Engineer: The target is an SMI1/KNR4 family protein from Streptomycetaceae: MDTIHLGAAPGTTWALSPLEAEDHLRARFPDLQAGQEHSPTTGKNYVSFYVELAGESRHGAYFERGHLVLDDGDADLWADTAAWFLGLLPADARAVAMVESSPDSVRTIPPGADTAQVREILQSLLDVV

The starting minibinder is: MKILEIKKNGNLYIVKIEDDKVLVIERAEIYGYVFVYLVDAKTGKIIHRELLQSFDEVEELLR

Computed backbone of the complex, before any changes:
């Protein structure tokens, strides 16, 4: 179990707002629990959400300017959701992936990456040798 | 946010703040990303986690 971070590439931002992200999440996940909040550290707006995956409630968060947190999972659990989320972004948006267990490893995610490509990238970060 | 103490060990910062809260700040060596964890010192639970794109944002946190 690890926490996966997807973020805008250095020096860039994502225009997708936390409100827009919530709307998309509710459309994809009918049982979504979500709320708009302000970061207690940075003051950034974000949506905190819980989605049902594999019969369990899993937490995530999306922060303004482009940072997605996917808690307590692995590549198999989150890859489909991550690929879908990145597909909401404009074709020129650039993304990186990181995991908390290997904070010095960063992978770029190619634009248009499908679930299998995202899964391979996330698994490589989780398997750092 | 009232900072009471800062301890640094390599890329790890432990920042004690008021109300029994601790910021654990871990700087990635590559690309300057920074993981920020807000922890309840009484329970050890992470209350909030956030990723920052640069150390400049950490400086704003710490004033």
């Amino acid at each position: 179990m690890d926490t996966i971070h997807l973020g805008a590439a250095p020096g860039t931002t994502w225009a997708l707002s936390p409100l827009e992200a919530e709307d998309h999440l509710r459309a994809r996940f009918p049982d979504l629990q979500a709320g708009q909040e302000h970061s207690p550290t940075t003051g950034k707006n974000y949506v905190s959400f819980y989605v049902e995956l594999a019969g369990e409630s899993r937490h995530g968060a999306y922060f303004e300017r482009g940072h997605l947190v996917l808690d307590d999972g692995d590549a198999d659990l989150w890859a489909d959701t991550a690929a879908w989320f990145l597909g909401l972004l404009p074709a020129d948006a650039r993304a990186v992936a990181m995991v908390e267990s290997s904070p010095d490893s960063v992978r770029t995610i190619p634009p248009g990456a499908d679930t299998a490509q995202v899964r391979e990238i996330l698994q490589s970060l989780l398997d750092v040798v | 946010m009232k900072i009471l103490e800062i301890k640094k060990n390599g890329n790890l910062y432990i920042v004690k703040i008021e109300d029994d809260k601790v910021l654990v700040i871990e700087r990635a060596e590559i690309y300057g990303y920074v993981f920020v964890y807000l922890v309840d010192a009484k329970t050890g639970k992470i209350i909030h986690r956030e990723l920052l794109q640069s150390f400049d944002e950490v400086e704003e946190l710490l004033r």

Where do they meet?

Analyst: The binder's strands and loops cover the target's sheet around His5, Phe63 and Met98, and its loops around Pro10, Thr41 and Pro103. All structures and outcomes here are computed, not measured. Each round mutates the template, the best binder so far.

Engineer: Does p.Leu61Ile give the target a stronger partner?

Analyst: Yes, a stronger predicted partner, and the new template. This helix position keeps target Thr41 and now touches Thr42, so isoleucine's branching may suit that loop better.

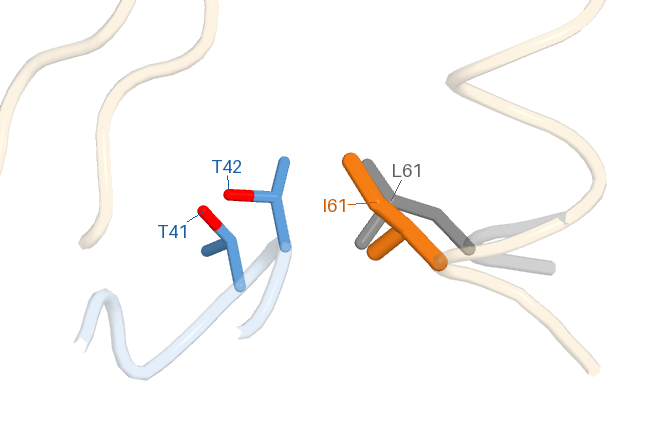
The p.Leu61Ile mutation, old side chain gray and new orange, with target Thr41 and Thr42 in blue. Each close-up shows one of several predicted models, with close polar atoms joined by dashes; a bond that most other predictions lack is treated as absent in the text.

Engineer: Imagine adding p.Ala28Leu/p.His48Thr. How does affinity compare?

Analyst: Predicted affinity is higher, and both carry forward. Loop residue Leu28 rests against target Pro103, which alanine only grazes. In the binder's fifth strand, Thr48 gives up histidine's hydrogen bond to target Ser39 and most of its packing. Neither mutation can be credited alone.

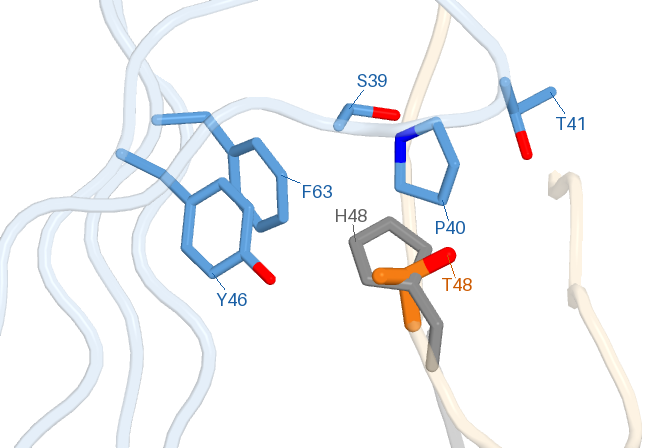
The p.His48Thr mutation with target Ser39, Pro40, Tyr46 and Phe63.

Engineer: Is complex formation favored or disfavored by p.Ile30Lys?

Analyst: Neither, as modeled, so the template stays. Isoleucine in this loop lies against target Asp104 and Val106, while lysine hardly reaches them, suggesting that packing matters little.

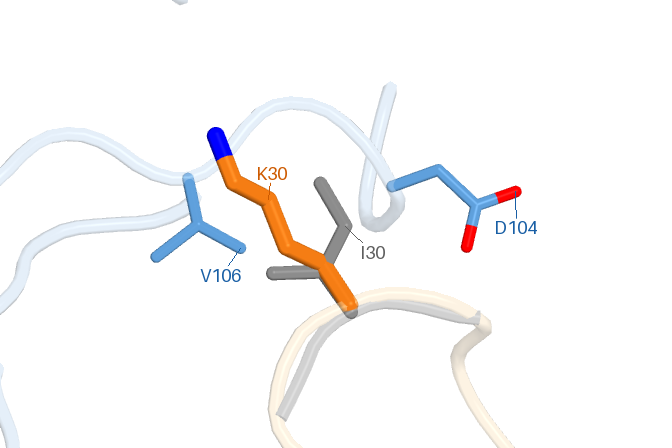
The p.Ile30Lys mutation with target Asp104 and Val106.

Engineer: Is the p.Arg49Lys variant a stronger binder or a weaker one?

Analyst: A stronger one by prediction, and it becomes the template. This strand position keeps its salt bridges to target Asp71 and Glu100, and trades packing against His5 for a hydrogen bond to Thr3. Binder Tyr37 also gains a hydrogen bond to target His5. The slimmer cation may fit more comfortably.

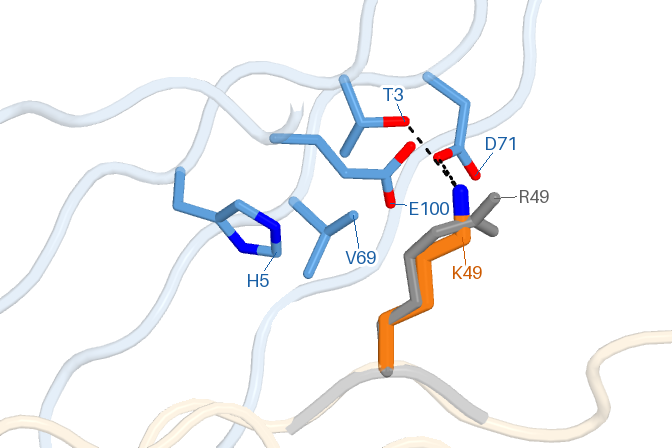
The p.Arg49Lys mutation with target Thr3, His5, Asp71 and Glu100.

Engineer: Suppose someone swaps in p.Tyr33Phe/p.Leu38Asp/p.Gln53Asp. Is that an upgrade?

Analyst: No, a large predicted downgrade, with no reliable placement. In the template, Tyr33 and Gln53 hydrogen-bond to the target backbone within Ala8 to Thr12, and Leu38 touches target Pro40. Any of the three mutations could be responsible.

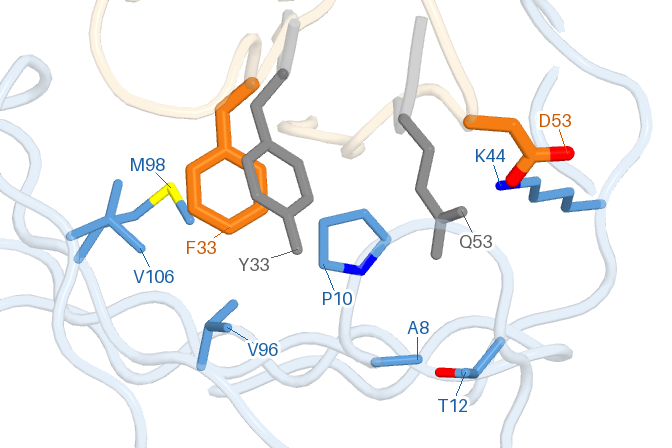
The p.Tyr33Phe/p.Gln53Asp mutations, overlaid on the earlier pose, with target Ala8, Pro10 and Thr12.

Engineer: Does p.Tyr33Val/p.Gln53Met make a stronger partner?

Analyst: No, a far weaker one is predicted, and its position is uncertain. Neither new side chain can reproduce those hydrogen bonds from the binder's loops, and valine offers target Pro10, Val96 and Met98 less surface. Both losses may contribute.

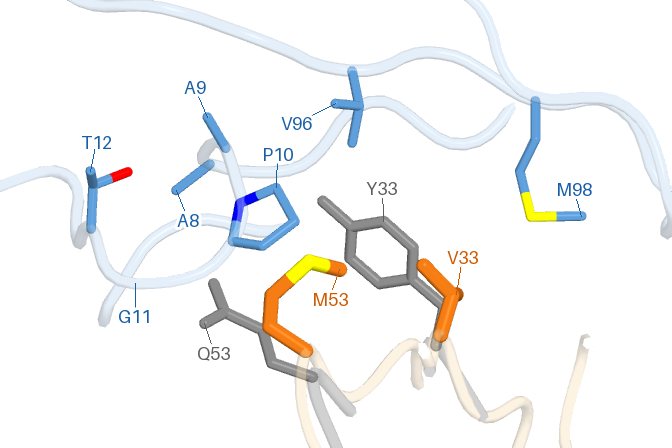
The p.Tyr33Val/p.Gln53Met mutations with target Ala8 to Thr12, Val96 and Met98.

Engineer: Picture the template with p.Lys21Tyr/p.Leu28Ile/p.Lys49Arg. How does affinity compare?

Analyst: Expected affinity is lower. Binder position 21 makes no steady contact either way, and Ile28 still meets target Pro103. Arg49 loses the bond to target Thr3, while bonds to Asp104 and His5 vanish elsewhere. Restoring arginine is a plausible cause, though not isolated here.

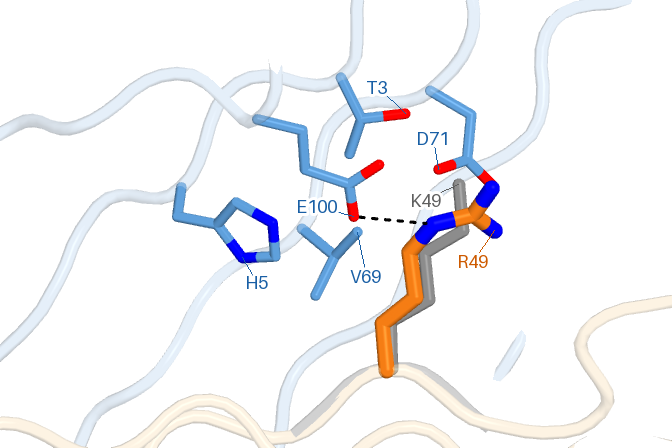
The p.Lys49Arg mutation with target Thr3, His5, Asp71 and Glu100.

Engineer: Does p.Glu50Ser favor or disfavor the complex?

Analyst: It strongly disfavors it in the prediction, leaving no dependable pose. From the binder's fifth strand, glutamate hydrogen-bonds to target Ser39 and Thr42 and leans on Phe63. Serine is probably too short to do the same.

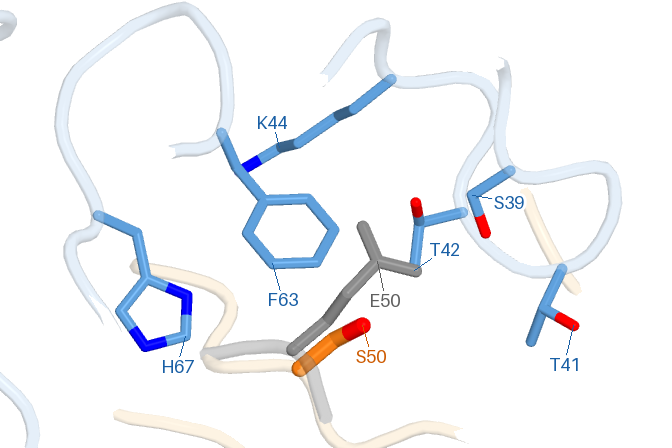
The p.Glu50Ser mutation with target Ser39, Thr42 and Phe63.

Engineer: Which describes p.Tyr33Glu, stronger or weaker?

Analyst: Far weaker, as computed. Glutamate loses the hydrogen bond to target Ala8 and only brushes Pro10, Val96 and Met98. A charge likely suits this nonpolar patch much less than a ring does.

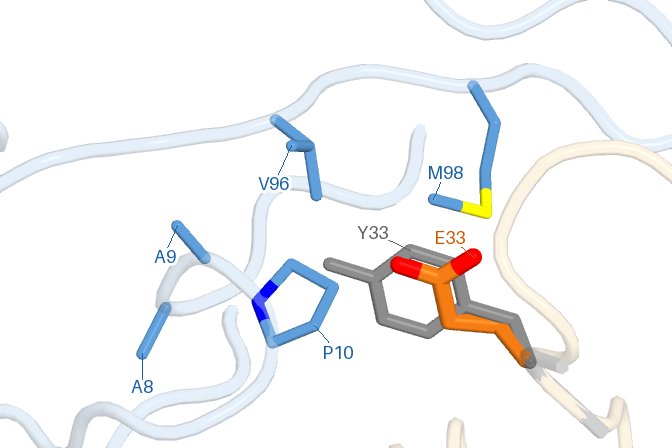
The p.Tyr33Glu mutation with target Ala8, Pro10, Val96 and Met98.

Engineer: Would p.Tyr37Phe be an upgrade?

Analyst: Yes, a predicted upgrade, and it is kept. This strand residue loses its hydrogen bonds to target His5 and Glu100, but its ring stays against Glu100, and binder Lys49 now packs against both. Removing the hydroxyl may let the lysine settle closer.

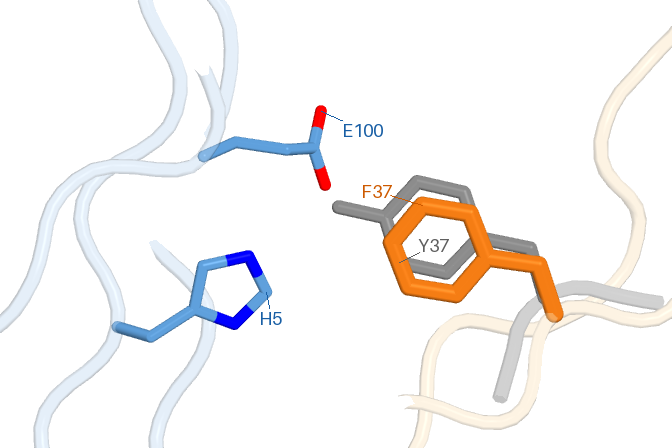
The p.Tyr37Phe mutation with target His5 and Glu100.

Engineer: Could you check whether p.Lys49Tyr gives a stronger partner?

Analyst: It gives a much weaker predicted partner, with no trustworthy placement. Tyrosine cannot form lysine's salt bridges to target Asp71 and Glu100, and its bulk may add to the cost.

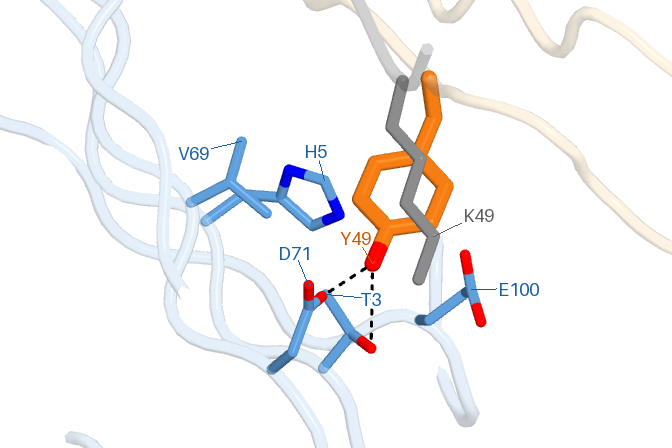
The p.Lys49Tyr mutation with target Thr3, Asp71 and Glu100.

Engineer: Imagine only p.Tyr33Phe/p.Lys49Arg differs. What happens to affinity?

Analyst: Modeled affinity is roughly unchanged, so the template stands. Binder Phe33 loses the bond to target Ala8 but retains the packing. Binder Arg49 keeps the salt bridges, losing target Thr3 and touching Val69. Ring and charge may be what matter most, though opposing effects could cancel.

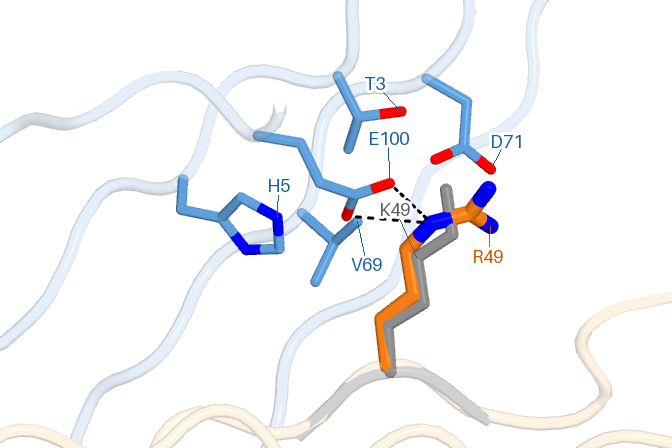
The p.Lys49Arg mutation with target Thr3, Val69, Asp71 and Glu100.

Engineer: Is binding favored or disfavored by p.Glu50Arg?

Analyst: Heavily disfavored, by prediction, and no clear pose emerges. A longer, oppositely charged side chain probably cannot preserve glutamate's hydrogen bonds to target Ser39 and Thr42.

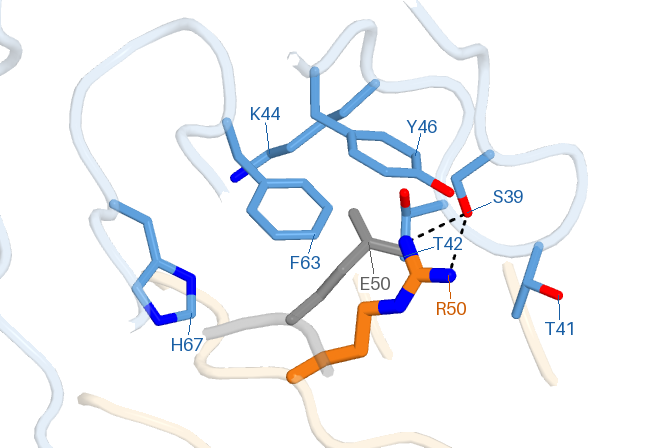
The p.Glu50Arg mutation with target Ser39, Thr42, Lys44 and Phe63.

Engineer: Is p.Tyr33Val/p.Glu50Met stronger or weaker?

Analyst: Far weaker in the prediction, without a settled pose. It removes both the ring facing target Pro10 and the carboxylate facing Ser39 and Thr42, so their effects cannot be separated.

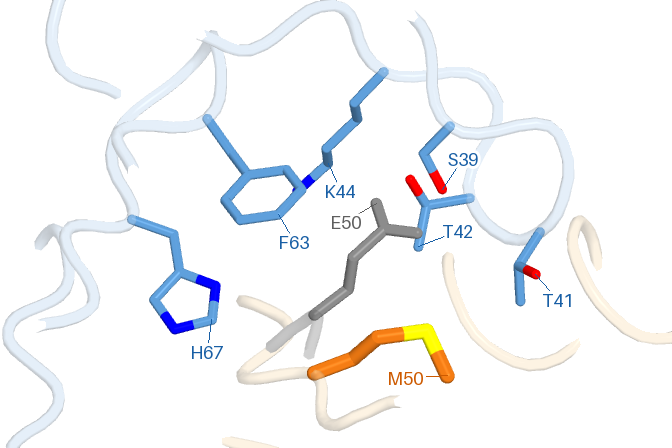
The p.Glu50Met mutation with target Ser39, Thr42 and Phe63.

Engineer: Suppose p.Glu29Lys/p.Ile30Lys/p.Tyr33Phe goes in. An upgrade?

Analyst: Yes, a modeled upgrade, and all three loop mutations join the template. Lys29 keeps the backbone hydrogen bond to target Asp104 while removing a like charge beside it. Lys30 keeps target Val106 but loses Asp104, and Phe33 holds the nonpolar patch without bonding to target Ala8. Relieved repulsion is a plausible reason, but no variant isolates it.

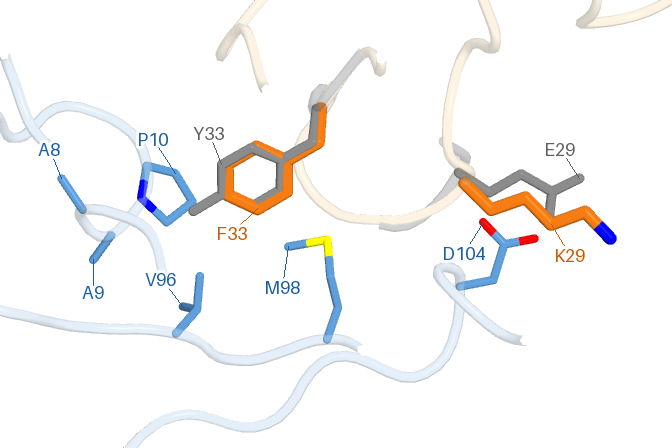
The p.Glu29Lys/p.Tyr33Phe mutations with target Pro10, Val96, Met98 and Asp104.

Engineer: Does p.Lys49Ile give the target a stronger partner?

Analyst: No, a weaker one is expected. Isoleucine still touches target His5 but loses the Thr3 hydrogen bond and the salt bridges, again suggesting that positive charge matters here.

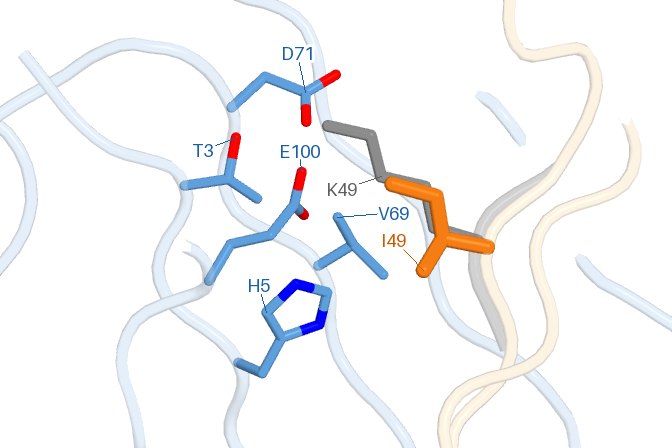
The p.Lys49Ile mutation with target Thr3, His5, Asp71 and Glu100.

Engineer: Imagine a version with p.Glu50Asp. How does affinity compare?

Analyst: Predicted affinity is lower. Aspartate keeps the hydrogen bonds to target Ser39 and Thr42 but no longer reaches Phe63, so length appears to matter alongside charge.

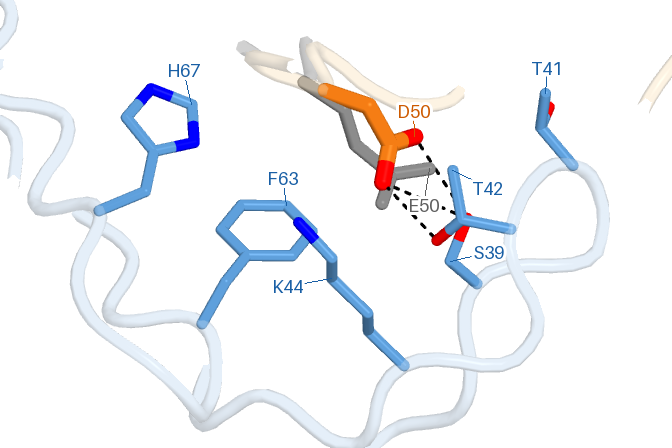
The p.Glu50Asp mutation with target Ser39, Thr42 and Phe63.

Engineer: Which design is best overall?

Analyst: The one carrying p.Ala28Leu/p.Glu29Lys/p.Ile30Lys/p.Tyr33Phe/p.Tyr37Phe/p.His48Thr/p.Arg49Lys/p.Leu61Ile, predicted to bind far better than the start: MKILEIKKNGNLYIVKIEDDKVLVIERLKKYGFVFVFLVDAKTGKIITKELLQSFDEVEEILR

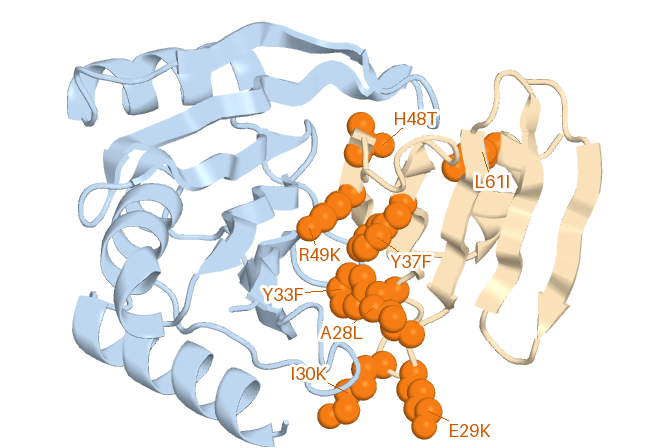
The final complex, target pale blue and binder pale orange, with side chains that differ from the start as orange spheres.

Engineer: What does this target want from a binder?

Analyst: The predictions favor two neighboring charges on the binder: Lys49 against target Asp71 and Glu100, and Glu50 reaching target Ser39, Thr42 and Phe63. Around them, they favor an aromatic ring at 33 over target Pro10, Val96 and Met98, phenylalanine at 37, and isoleucine at 61.

The best design also has Leu28 on target Pro103 and Lys29 beside target Asp104, though each arrives with other mutations. It retains Phe35 and Leu51 against target Met98, and Gln53 bonding to the target backbone, none tested alone.

The predictions argue against uncharged side chains at binder position 49, shortening or reversing the charge of Glu50, and replacing the ring at 33 with an acid or, less certainly, valine.